This tutorial follows a nanobody, a single-domain antibody of 125 residues, as it is mutated against a CBS domain-containing protein from Planctomycetota, a phylum of bacteria. The target sequence may be only one domain of that protein. CBS domains are small modules, usually found in pairs, and many of them bind adenosine-type nucleotides.

Target sequence: MRKTIAELMSVDFVTVTARMSLEEALILLLESDATELCVVDGQDRFEGIVTDYDLLKSHLNLNGQLASHAVGSIISRAVTVLPANAFIEQAIPLFRDGSCSRAYVCRDGRLLGRISRSNVLSHLSGRDRVVETPPAVRSVRTTLSTGHSATIDTREATPPAPLFMATPTVSVLGSLCVERS

Starting nanobody: DVQLVESGGGLVQPGGSLRLSCAASGRAFSLQSFGWFRQAPGKAREFVVAINSDGSIFDAVSLEGRFTISRDNAKNTVYLQINSLRPEDTAVYYCASGYTIGRALLRRPEAYKYWGQGTLVTVSS

The predicted pose of the binder on its target:
């Protein structure tokens, strides 16, 4: 059975919203030891990334005054997006020529994970991490100050065969690969 | 750099209740998501309940609402209230955290970067 991108991807990414201040985003990046933050909206729809480089530039340009500026002002939108139900073979060409080191895996615009050259290498070398199907979560309750609850059903359907290499559109995400070190 | 310390485990009788605490260190507590997981001897680690940074709560349907999570941002502490305890609830309970975990990922242990050492809950008659 061929493996999908969703079965290979990493899910340990750190998210922020466009309305979060740059000061909060910097604290989050430093505390998490991340080199990038994934920008999502309140429905987990992917809007782009903010890297440590972007935050460094902002810190220098704003003379350290980050609190009054929002993540939305510095989002990098030129990133590579792949559908979660694509097969791994369809992603390999993106990484083969060295022009792309990381892609972002989405379903219906919602960010689910990231895939890097190392994920692909682990797969090709037979050193895959075991990815177990998580149990279904059928009940979600919100305990905010209002005291009401809500139920959200999050299911991942069996993927159909994907139809293309993810050549991302410039309007959502262009082709951007994380610099190779 | 987050450190998590669970407490409150112990021996309880079936039908009883227990409250676990998870003290979190480090900065930006209000930006973290927290989850409770449990592991019975010889079994895989199992998702119990999670609370996101915005206060949204997600629990496992199979546990029938007997497990309630809450957070106190002023005390940097997360709680797990366990009601109507059953012998099958016997496990080591772990507190876990990560920064702003997506809703679809809250049940996945791989999404959580920081873990406590666990606290044992034993339910016996």
């Amino acid at each position: 059975m061929r493996k999908t991108i969703a079965e290979l991807m990493s899910v340990d990414f750190v998210t922020v919203t466009a309305r979060m201040s740059l000061e909060e985003a910097l604290i989050l990046l430093l505390e998490s030891d991340a080199t990038e933050l994934c920008v999502v909206d309140g429905q987990d729809r992917f809007e782009g990334i903010v890297t440590d480089y972007d935050l460094l530039k902002s810190h220098l340009n704003l003379n350290g005054q980050l609190a009054s500026h929002a993540v939305g002002s510095i989002i990098s939108r030129a990133v590579t997006v792949l559908p979660a139900n694509a097969f791994i073979e369809q992603a390999i060409p993106l990484f083969r020529d060295g022009s792309c080191s990381r892609a972002y895996v989405c379903r219906d615009g919602r960010l689910l994970g990231r895939i890097s050259r190392s994920n692909v290498l682990s797969h090709l070398s037979g050193r895959d991490r075991v990815v177990e199907t998580p149990p279904a979560v059928r009940s979600v309750r919100t305990t905010l100050s209002t005291g009401h609850s809500a139920t959200i059903d999050t299911r991942e359907a069996t993927p159909p065969a994907p139809l293309f290499m993810a050549t991302p559109t410039v309007s959502v995400l262009g082709s951007l690969c994380v610099e190779r070190s | 750099d987050v450190q998590l310390v669970e407490s409150g485990g112990g021996l309880v009788q079936p039908g009883g209740s227990l409250r676990l605490s998870c003290a979190a260190s480090g900065r930006a507590f209000s930006l973290q998501s927290f989850g409770w997981f449990r592991q019975a001897p010889g079994k895989a680690r199992e998702f119990v309940v999670a609370i996101n940074s915005d206060g949204s709560i997600f629990d496992a349907v199979s546990l029938e609402g007997r497990f309630t999570i809450s957070r106190d941002n002023a005390k940097n502490t997360v709680y797990l209230q366990i009601n109507s305890l059953r012998p099958e609830d016997t496990a080591v309970y772990y507190c876990a955290s990560g920064y702003t975990i997506g809703r679809a990922l809250l049940r996945r242990p791989e999404a959580y970067k920081y873990w406590g050492q666990g606290t044992l809950v034993t339910v016996s008659s």

Residues are numbered sequentially along each chain. The target site discussed here has three kinds of surface. A helix carries acidic E24 and E31 beside greasy I27 and L28. Strands contribute V40, L111 and L112. Loops supply V11 to T17, acidic D44, P134, and a stretch from V137 to T143 that includes basic R141.

Every structure and outcome below is a model's opinion of the interface, not a laboratory measurement. Each candidate mutates the running best, which at first is the starting nanobody. The model does not place that nanobody reliably on the target.

## Candidate 1: R108->F

R108 sits in CDR3 of the binder. The mutation swaps a long, positively charged side chain for a flat aromatic one. With the starting pose unresolved, no contact can be assigned to R108.

Predicted affinity shows no real departure from the running best, so R108 stays. F108 is not placed reliably either, and the contacts cannot explain the result.

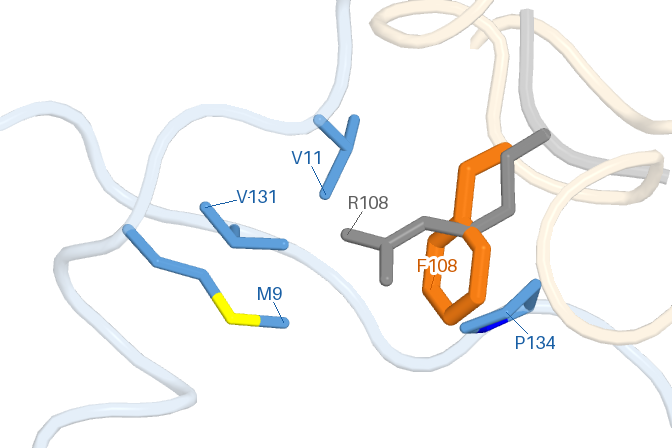
Close-up of R108->F, with the old side chain in gray, the new one in orange and target residues M9, V11, V131 and P134 in blue. Dashes in these pictures mark polar contacts in a single prediction; the discussion ignores those that don't recur across predictions.

## Candidate 2: K113->P

K113 lies near the end of CDR3. Proline removes its positive charge and stiffens the backbone. The old lysine has no dependable contact to report.

The mutation is predicted to weaken affinity for the target, and K113 is kept. The new pose is unresolved too. Proline's rigidity may disturb the loop, but that is only an inference.

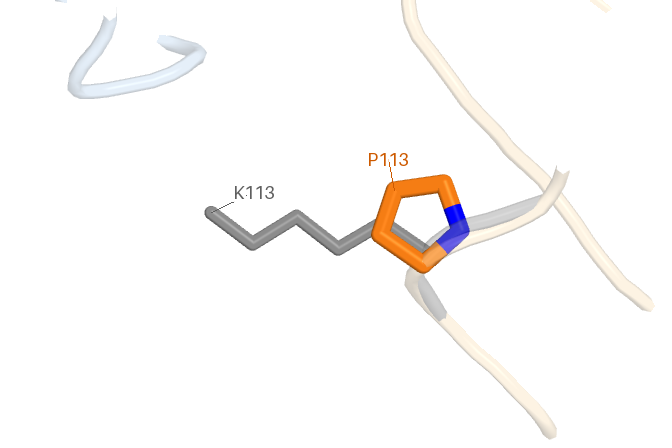
Close-up of K113->P, with the old binder laid onto the new pose and no target residue close enough to be drawn.

## Candidate 3: F58->Y/A104->E

F58 is in CDR2 and A104 in CDR3. The first mutation adds a hydroxyl to an aromatic ring, and the second turns a small neutral residue into an acid. Neither old residue has a reliably modelled contact.

Grafting the pair onto the running best is predicted to improve its grip on the target by a large margin, and both mutations carry forward. Y58 now rests against target T142, while E104 forms a salt bridge with target R107 and touches L112. The opposite charges of E104 and R107 offer a likely reason, though the pair does not show which mutation matters more.

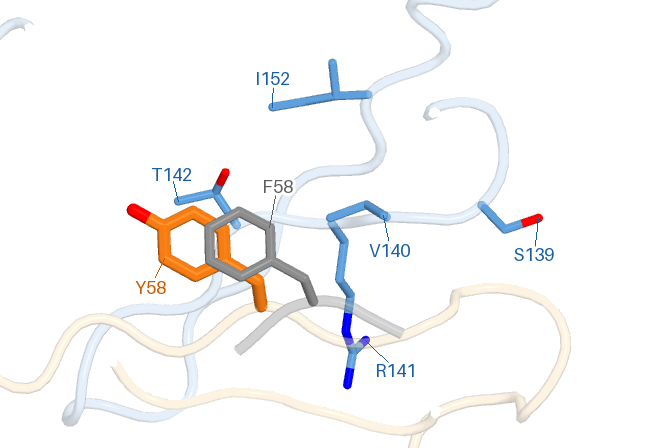
Close-up of F58->Y beside target residues S139, V140, R141, T142 and I152.

## Candidate 4: R103->A/K113->R

Both positions are in CDR3. The R103 side chain hydrogen-bonds to the backbone of target G42 and forms a salt bridge with D44, but it also sits near the like-charged R110 of the target. Its backbone bonds to D44 as well. The K113 side chain bonds to the backbone of S32.

Predicted affinity improves over the running best, and both mutations carry forward. A103 keeps only the backbone bond to D44, and R113 reaches the backbones of D12 and S32. Elsewhere, I57 loses its contact with T143. Relief from the repulsion near R110 may help, but the two mutations are not separated.

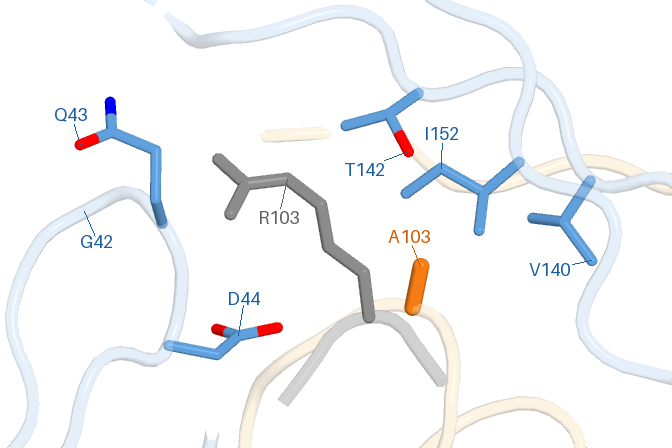
Close-up of R103->A beside target residues G42, Q43, D44, V140, T142 and I152.

## Candidate 5: R27->N/Y58->R

R27, in CDR1, grazes target E31. Y58, in CDR2, rests against T142. The pair removes a positive charge at one position and replaces an aromatic ring with a charged chain at the other.

The pair is predicted to weaken affinity for the target severely, and the running best stands. Neither new residue is placed reliably. Losing the ring at 58 and the charge facing E31 could both contribute, and the pair cannot apportion the blame.

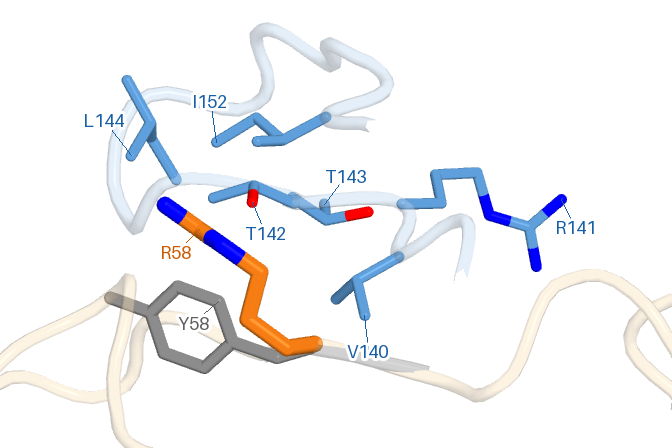
Close-up of Y58->R, with the variant laid onto the earlier design's pose beside target residues V140, R141, T142, T143, L144 and I152.

## Candidate 6: R113->Y/Y114->M

These neighbors close CDR3. The R113 side chain bonds to the backbones of target D12 and S32, while Y114 only grazes E31. The mutations replace a charged chain with an aromatic one, and an aromatic one with a flexible greasy one.

Grafting them onto the running best is predicted to loosen its grip on the target drastically, so both are dropped. The model no longer places either residue with confidence. The loss of R113's hydrogen bonds is one plausible cause, but Y114 changes at the same time.

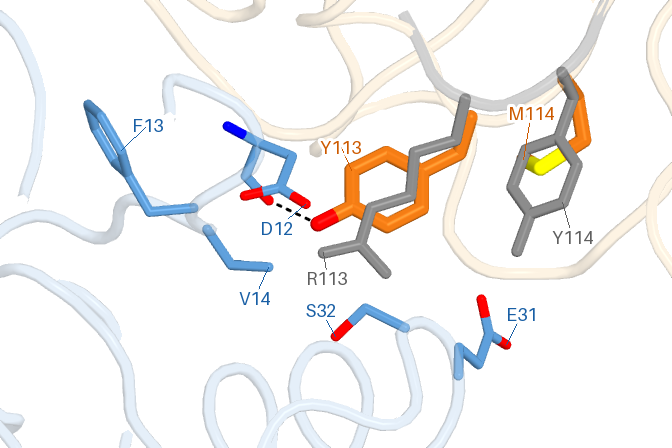
Close-up of R113->Y/Y114->M beside target residues D12, F13, V14, E31 and S32.

## Candidate 7: G26->A

G26 opens CDR1 and lightly brushes target E31. Alanine adds just one methyl group.

Predicted affinity improves over the running best, and A26 carries forward. A26 itself still only brushes E31, but its surroundings change: V2 now touches E31, the R27 backbone bonds to it, and Y99 hydrogen-bonds to it. In exchange, I101 loses a backbone bond to T15 and its contact with V40. Alanine is less flexible than glycine, which may steady CDR1 near E31.

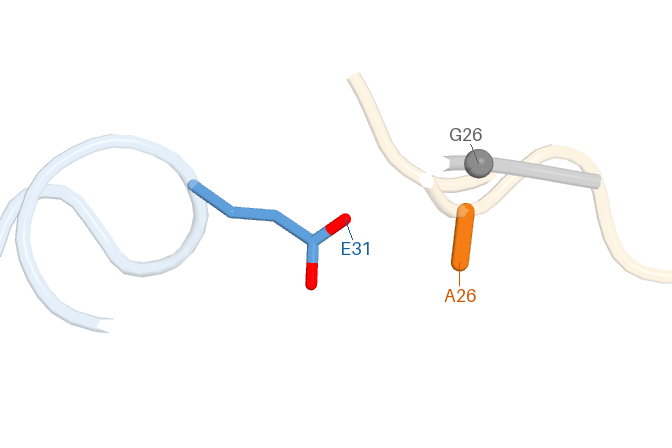
Close-up of G26->A beside target residue E31.

## Candidate 8: G102->V

G102 is in the middle of CDR3, where it slightly touches target D44. Valine gives this position a greasy, branched side chain.

The mutation is predicted to improve affinity for the target, and V102 joins the running best. V102 now lies against D44, Y99 gains contact with E31, and I101 regains its backbone bond to T15 and meets V16. T100 leaves D12 and F13, while R113 moves away from the like-charged R114 of the target. The likely reason is the contact surface that glycine lacks.

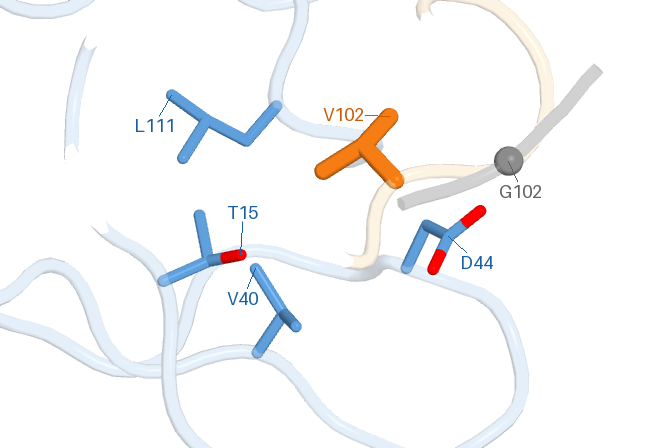
Close-up of G102->V beside target residues T15, V40, D44 and L111.

## Candidate 9: R108->L

R108 returns, now with a modelled contact against target P134. Leucine keeps some bulk but drops the charge.

Grafting it onto the running best is predicted to loosen its grip on the target, and R108 remains. L108 still touches P134, so the local contact does not explain the decline. Farther along CDR3, Y99 and I101 lose backbone bonds to T15, while T100 gains one and V102 reaches F13.

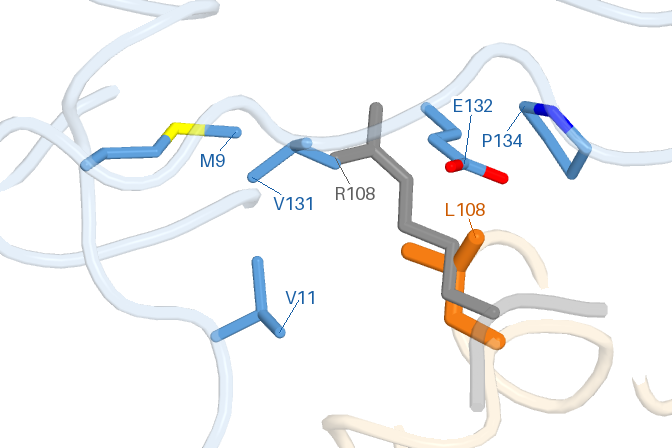
Close-up of R108->L beside target residues M9, V11, V131, E132 and P134.

## Candidate 10: D59->N/Y99->L

D59, in CDR2, forms a salt bridge and a backbone hydrogen bond with target R138. Y99, in CDR3, lies against V14, L28, E31 and S32, bonds to E31, and makes backbone bonds to T15. The mutations neutralize the acid and replace the tyrosine with a greasy chain.

Predicted affinity declines from the running best, so both are rejected. N59 has no steady target contact. L99 keeps V14, S32 and one T15 backbone bond, but not E31 or L28. The modelled pose shifts, and I101 loses contact with T15 and V16. The missing charge at 59 is a reasonable suspect, though Y99 changes too.

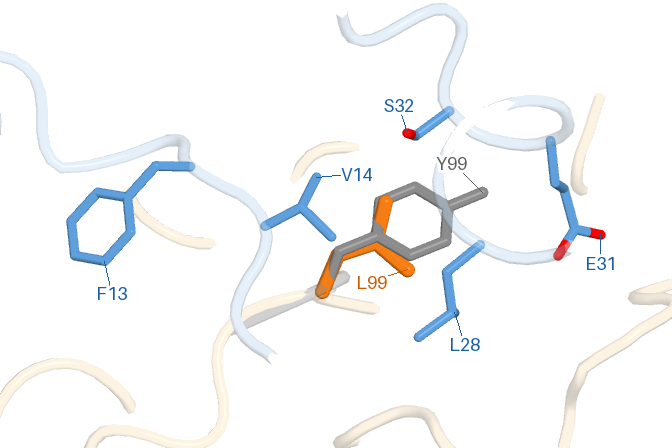
Close-up of Y99->L beside target residues F13, V14, L28, E31 and S32.

## Candidate 11: Y58->P/L105->Y

Y58 now touches target S139, and L105, in CDR3, sits against V11 and F13. One mutation removes an aromatic ring, and the other puts a larger, more polar one in place of leucine.

The pair is predicted to weaken affinity for the target severely, and neither mutation is kept. P58 has no steady contact. Y105 touches V11 and L112 but leaves F13. As the pose shifts, the A103 backbone bond to D44 and E104's contact with L112 also disappear. The lost ring at 58 may matter, but the pair leaves this open.

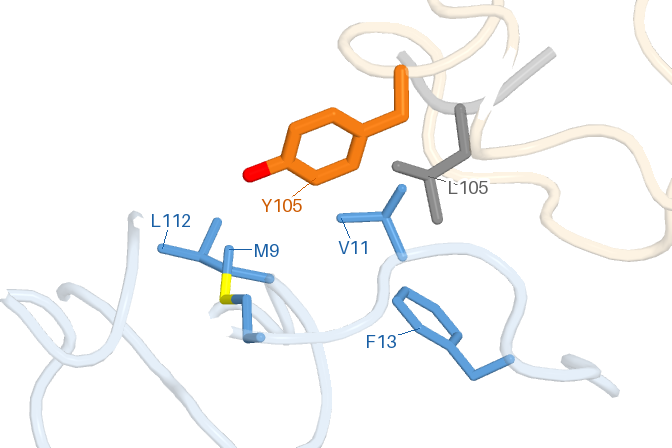
Close-up of L105->Y beside target residues M9, V11, F13 and L112.

## Candidate 12: I57->V/D59->E

Both residues are in CDR2. I57 lies against target V140 and R141 and makes backbone bonds to both. D59 pairs with R138. The mutations trim one greasy chain slightly and lengthen one acid.

Grafting the pair onto the running best is predicted to leave its grip on the target essentially unchanged, so the old residues stay. V57 keeps V140 but loses R141. E59 retains the R138 salt bridge and adds contact with V140. Preserving both the greasy character and the negative charge probably explains the small effect.

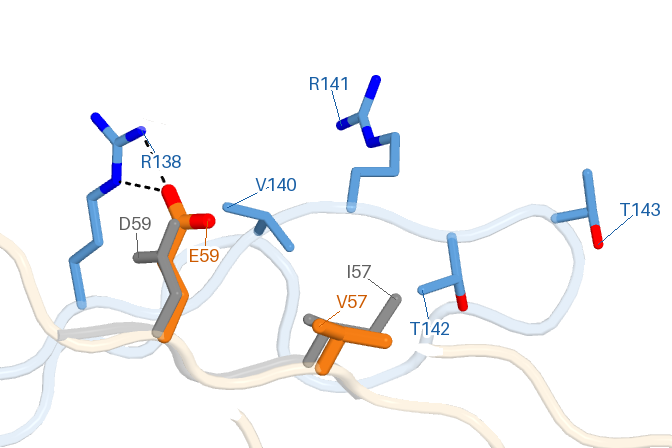
Close-up of I57->V/D59->E beside target residues R138, V140, R141, T142 and T143.

## Candidate 13: S56->E

S56, in CDR2, barely reaches target R141 and T142. Glutamate is longer and negatively charged.

Predicted affinity shows no clear departure from the running best, and S56 stays. E56 does form a salt bridge with R141, but A28 and Y99 lose hydrogen bonds to E31, and Y99 loses a backbone bond to T15. The new charge pairing may simply be offset by these losses.

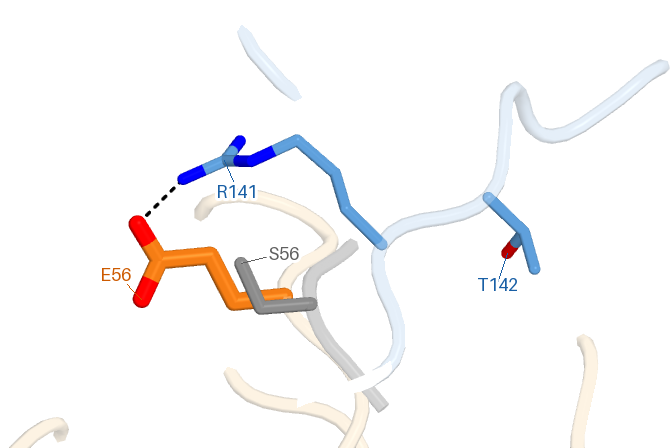
Close-up of S56->E beside target residues R141 and T142.

## Candidate 14: Y58->F

Y58 rests against target S139. Phenylalanine keeps the ring and removes the hydroxyl.

The mutation is predicted to leave affinity for the target about as it was, and Y58 remains. F58 makes the same contact with S139, which suggests that the ring matters more here than the hydroxyl.

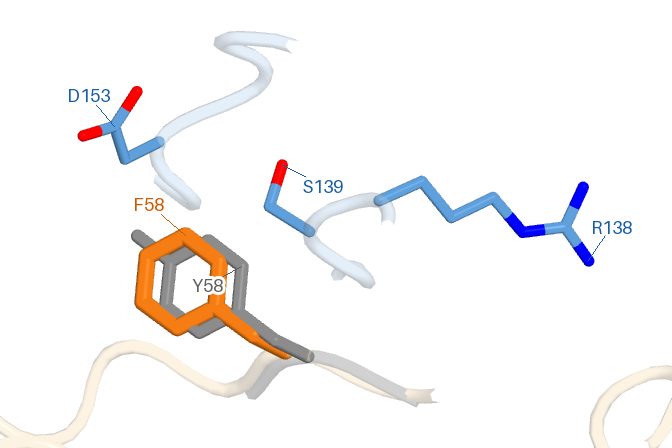
Close-up of Y58->F beside target residues R138, S139 and D153.

## Candidate 15: A28->E/R107->D

The backbone of A28, in CDR1, bonds to target E31. Binder R107, in CDR3, touches P134 and V137, and its side chain bonds to the backbone of P135. Both mutations introduce acids.

Grafting them onto the running best is predicted to loosen its grip on the target drastically, and both are discarded. E28 touches I27 but lies near the like-charged E24. D107 gains a salt bridge with R138, yet the pose shifts and Y99 loses its backbone bonds to T15. Repulsion between E28 and E24 is a likely contributor, not an isolated cause.

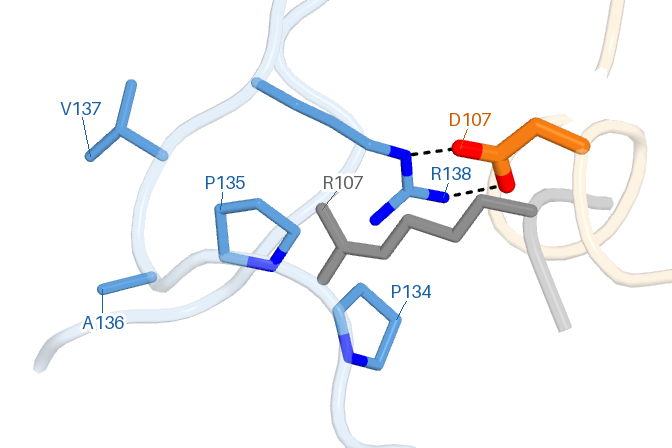
Close-up of R107->D beside target residues P134, P135, A136, V137 and R138.

## Candidate 16: Q32->R/S56->N

Q32, in CDR1, just reaches target E31. S56, in CDR2, has only slight contact with R141 and T142. The mutations add a positive charge at 32 and a larger polar group at 56.

Predicted affinity improves over the running best, and both mutations carry forward. R32 and R27 now each form a salt bridge with E31, L31 reaches I27, and D54 pairs with R19. N56 has no steady contact. Backbone bonds from R27 and A28 to E31 are lost. Charge attraction at E31 is the likeliest reason, although the pair was not split.

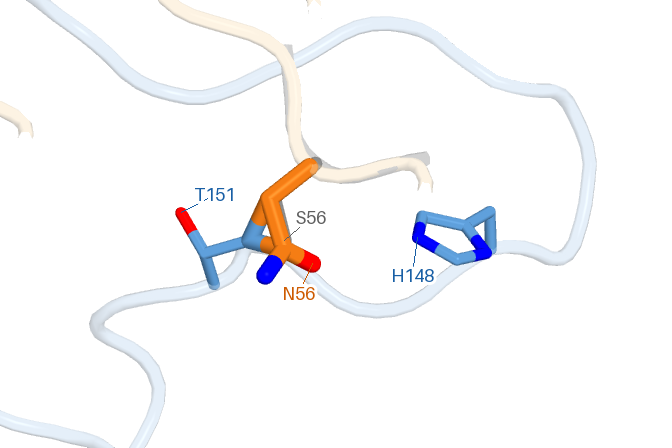
Close-up of S56->N, with the old binder laid onto the new pose beside target residues H148 and T151.

## Candidate 17: R27->K/D59->E

R27 forms a salt bridge with target E31, and D59 now forms one with R141. Each mutation preserves the sign of the charge while changing the side chain's shape or length.

The pair is predicted to leave affinity for the target about the same, so R27 and D59 stay. K27 still touches E31 but loses the salt bridge. E59 pairs with R138 instead of R141 and touches V140, while D54 loses R19. Conserved charge may explain the tolerance.

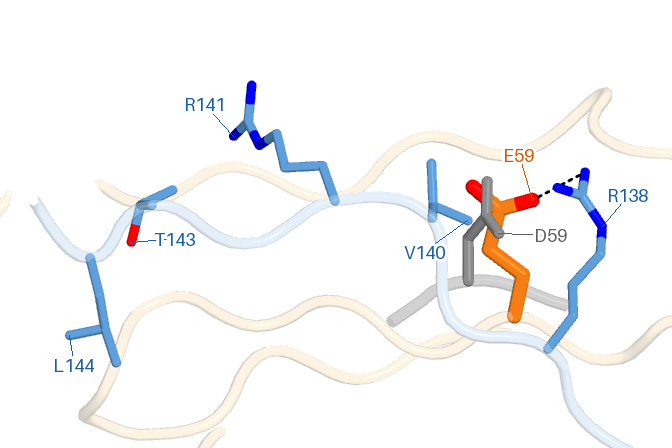
Close-up of D59->E beside target residues R138, V140, R141, T143 and L144.

## The design that remains

The overall best is the result of candidate 16. It carries G26->A, Q32->R, S56->N, F58->Y, G102->V, R103->A, A104->E and K113->R, and it is predicted to bind far better than the starting nanobody, with a confidently modelled interface.

Final nanobody: DVQLVESGGGLVQPGGSLRLSCAASARAFSLRSFGWFRQAPGKAREFVVAINSDGNIYDAVSLEGRFTISRDNAKNTVYLQINSLRPEDTAVYYCASGYTIVAELLRRPEAYRYWGQGTLVTVSS

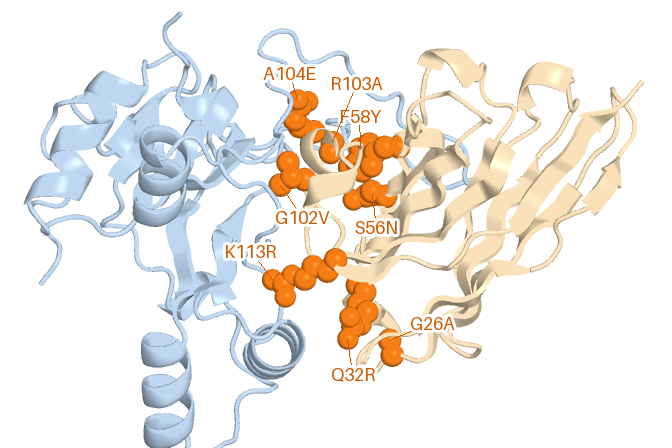
The whole final complex, with the target in pale blue, the binder in pale orange and the side chains that differ from the start as orange spheres.

## What this target wants from a binder

The predictions favor positive charge in CDR1 facing the target's acidic helix. R27 and R32 both pair with E31, and lysine at 27 appears tolerable. An acid at 28 is best avoided near E24, though it was tested only alongside R107->D.

In CDR2, position 58 favors an aromatic ring: tyrosine and phenylalanine score alike, while arginine and proline appear only in pairs that fare far worse. Position 59 favors an acid to meet R138 or R141. Aspartate and glutamate both seem to serve, while asparagine came with a decline in a pair. Position 56 looks permissive.

CDR3 carries the center of the interface. Y99, I101 and V102 line the surface around T15, V16 and V40, and the gain from G102->V supports greasy bulk at 102. L105 suits the patch formed by V11, F13 and L112. E104 answers the target's basic R107 in the model where it first appears, and later rests against L112. Small A103 is compatible with the best interface, but its own contribution is not isolated. R113 uses its side chain to reach the backbone of S32, and proline there is predicted to hurt. R108 is better left alone than changed to leucine, for reasons the contacts do not reveal.

The broader lesson is to match charge at the edges, keep greasy side chains at the center, and treat any explanation drawn from paired mutations as provisional.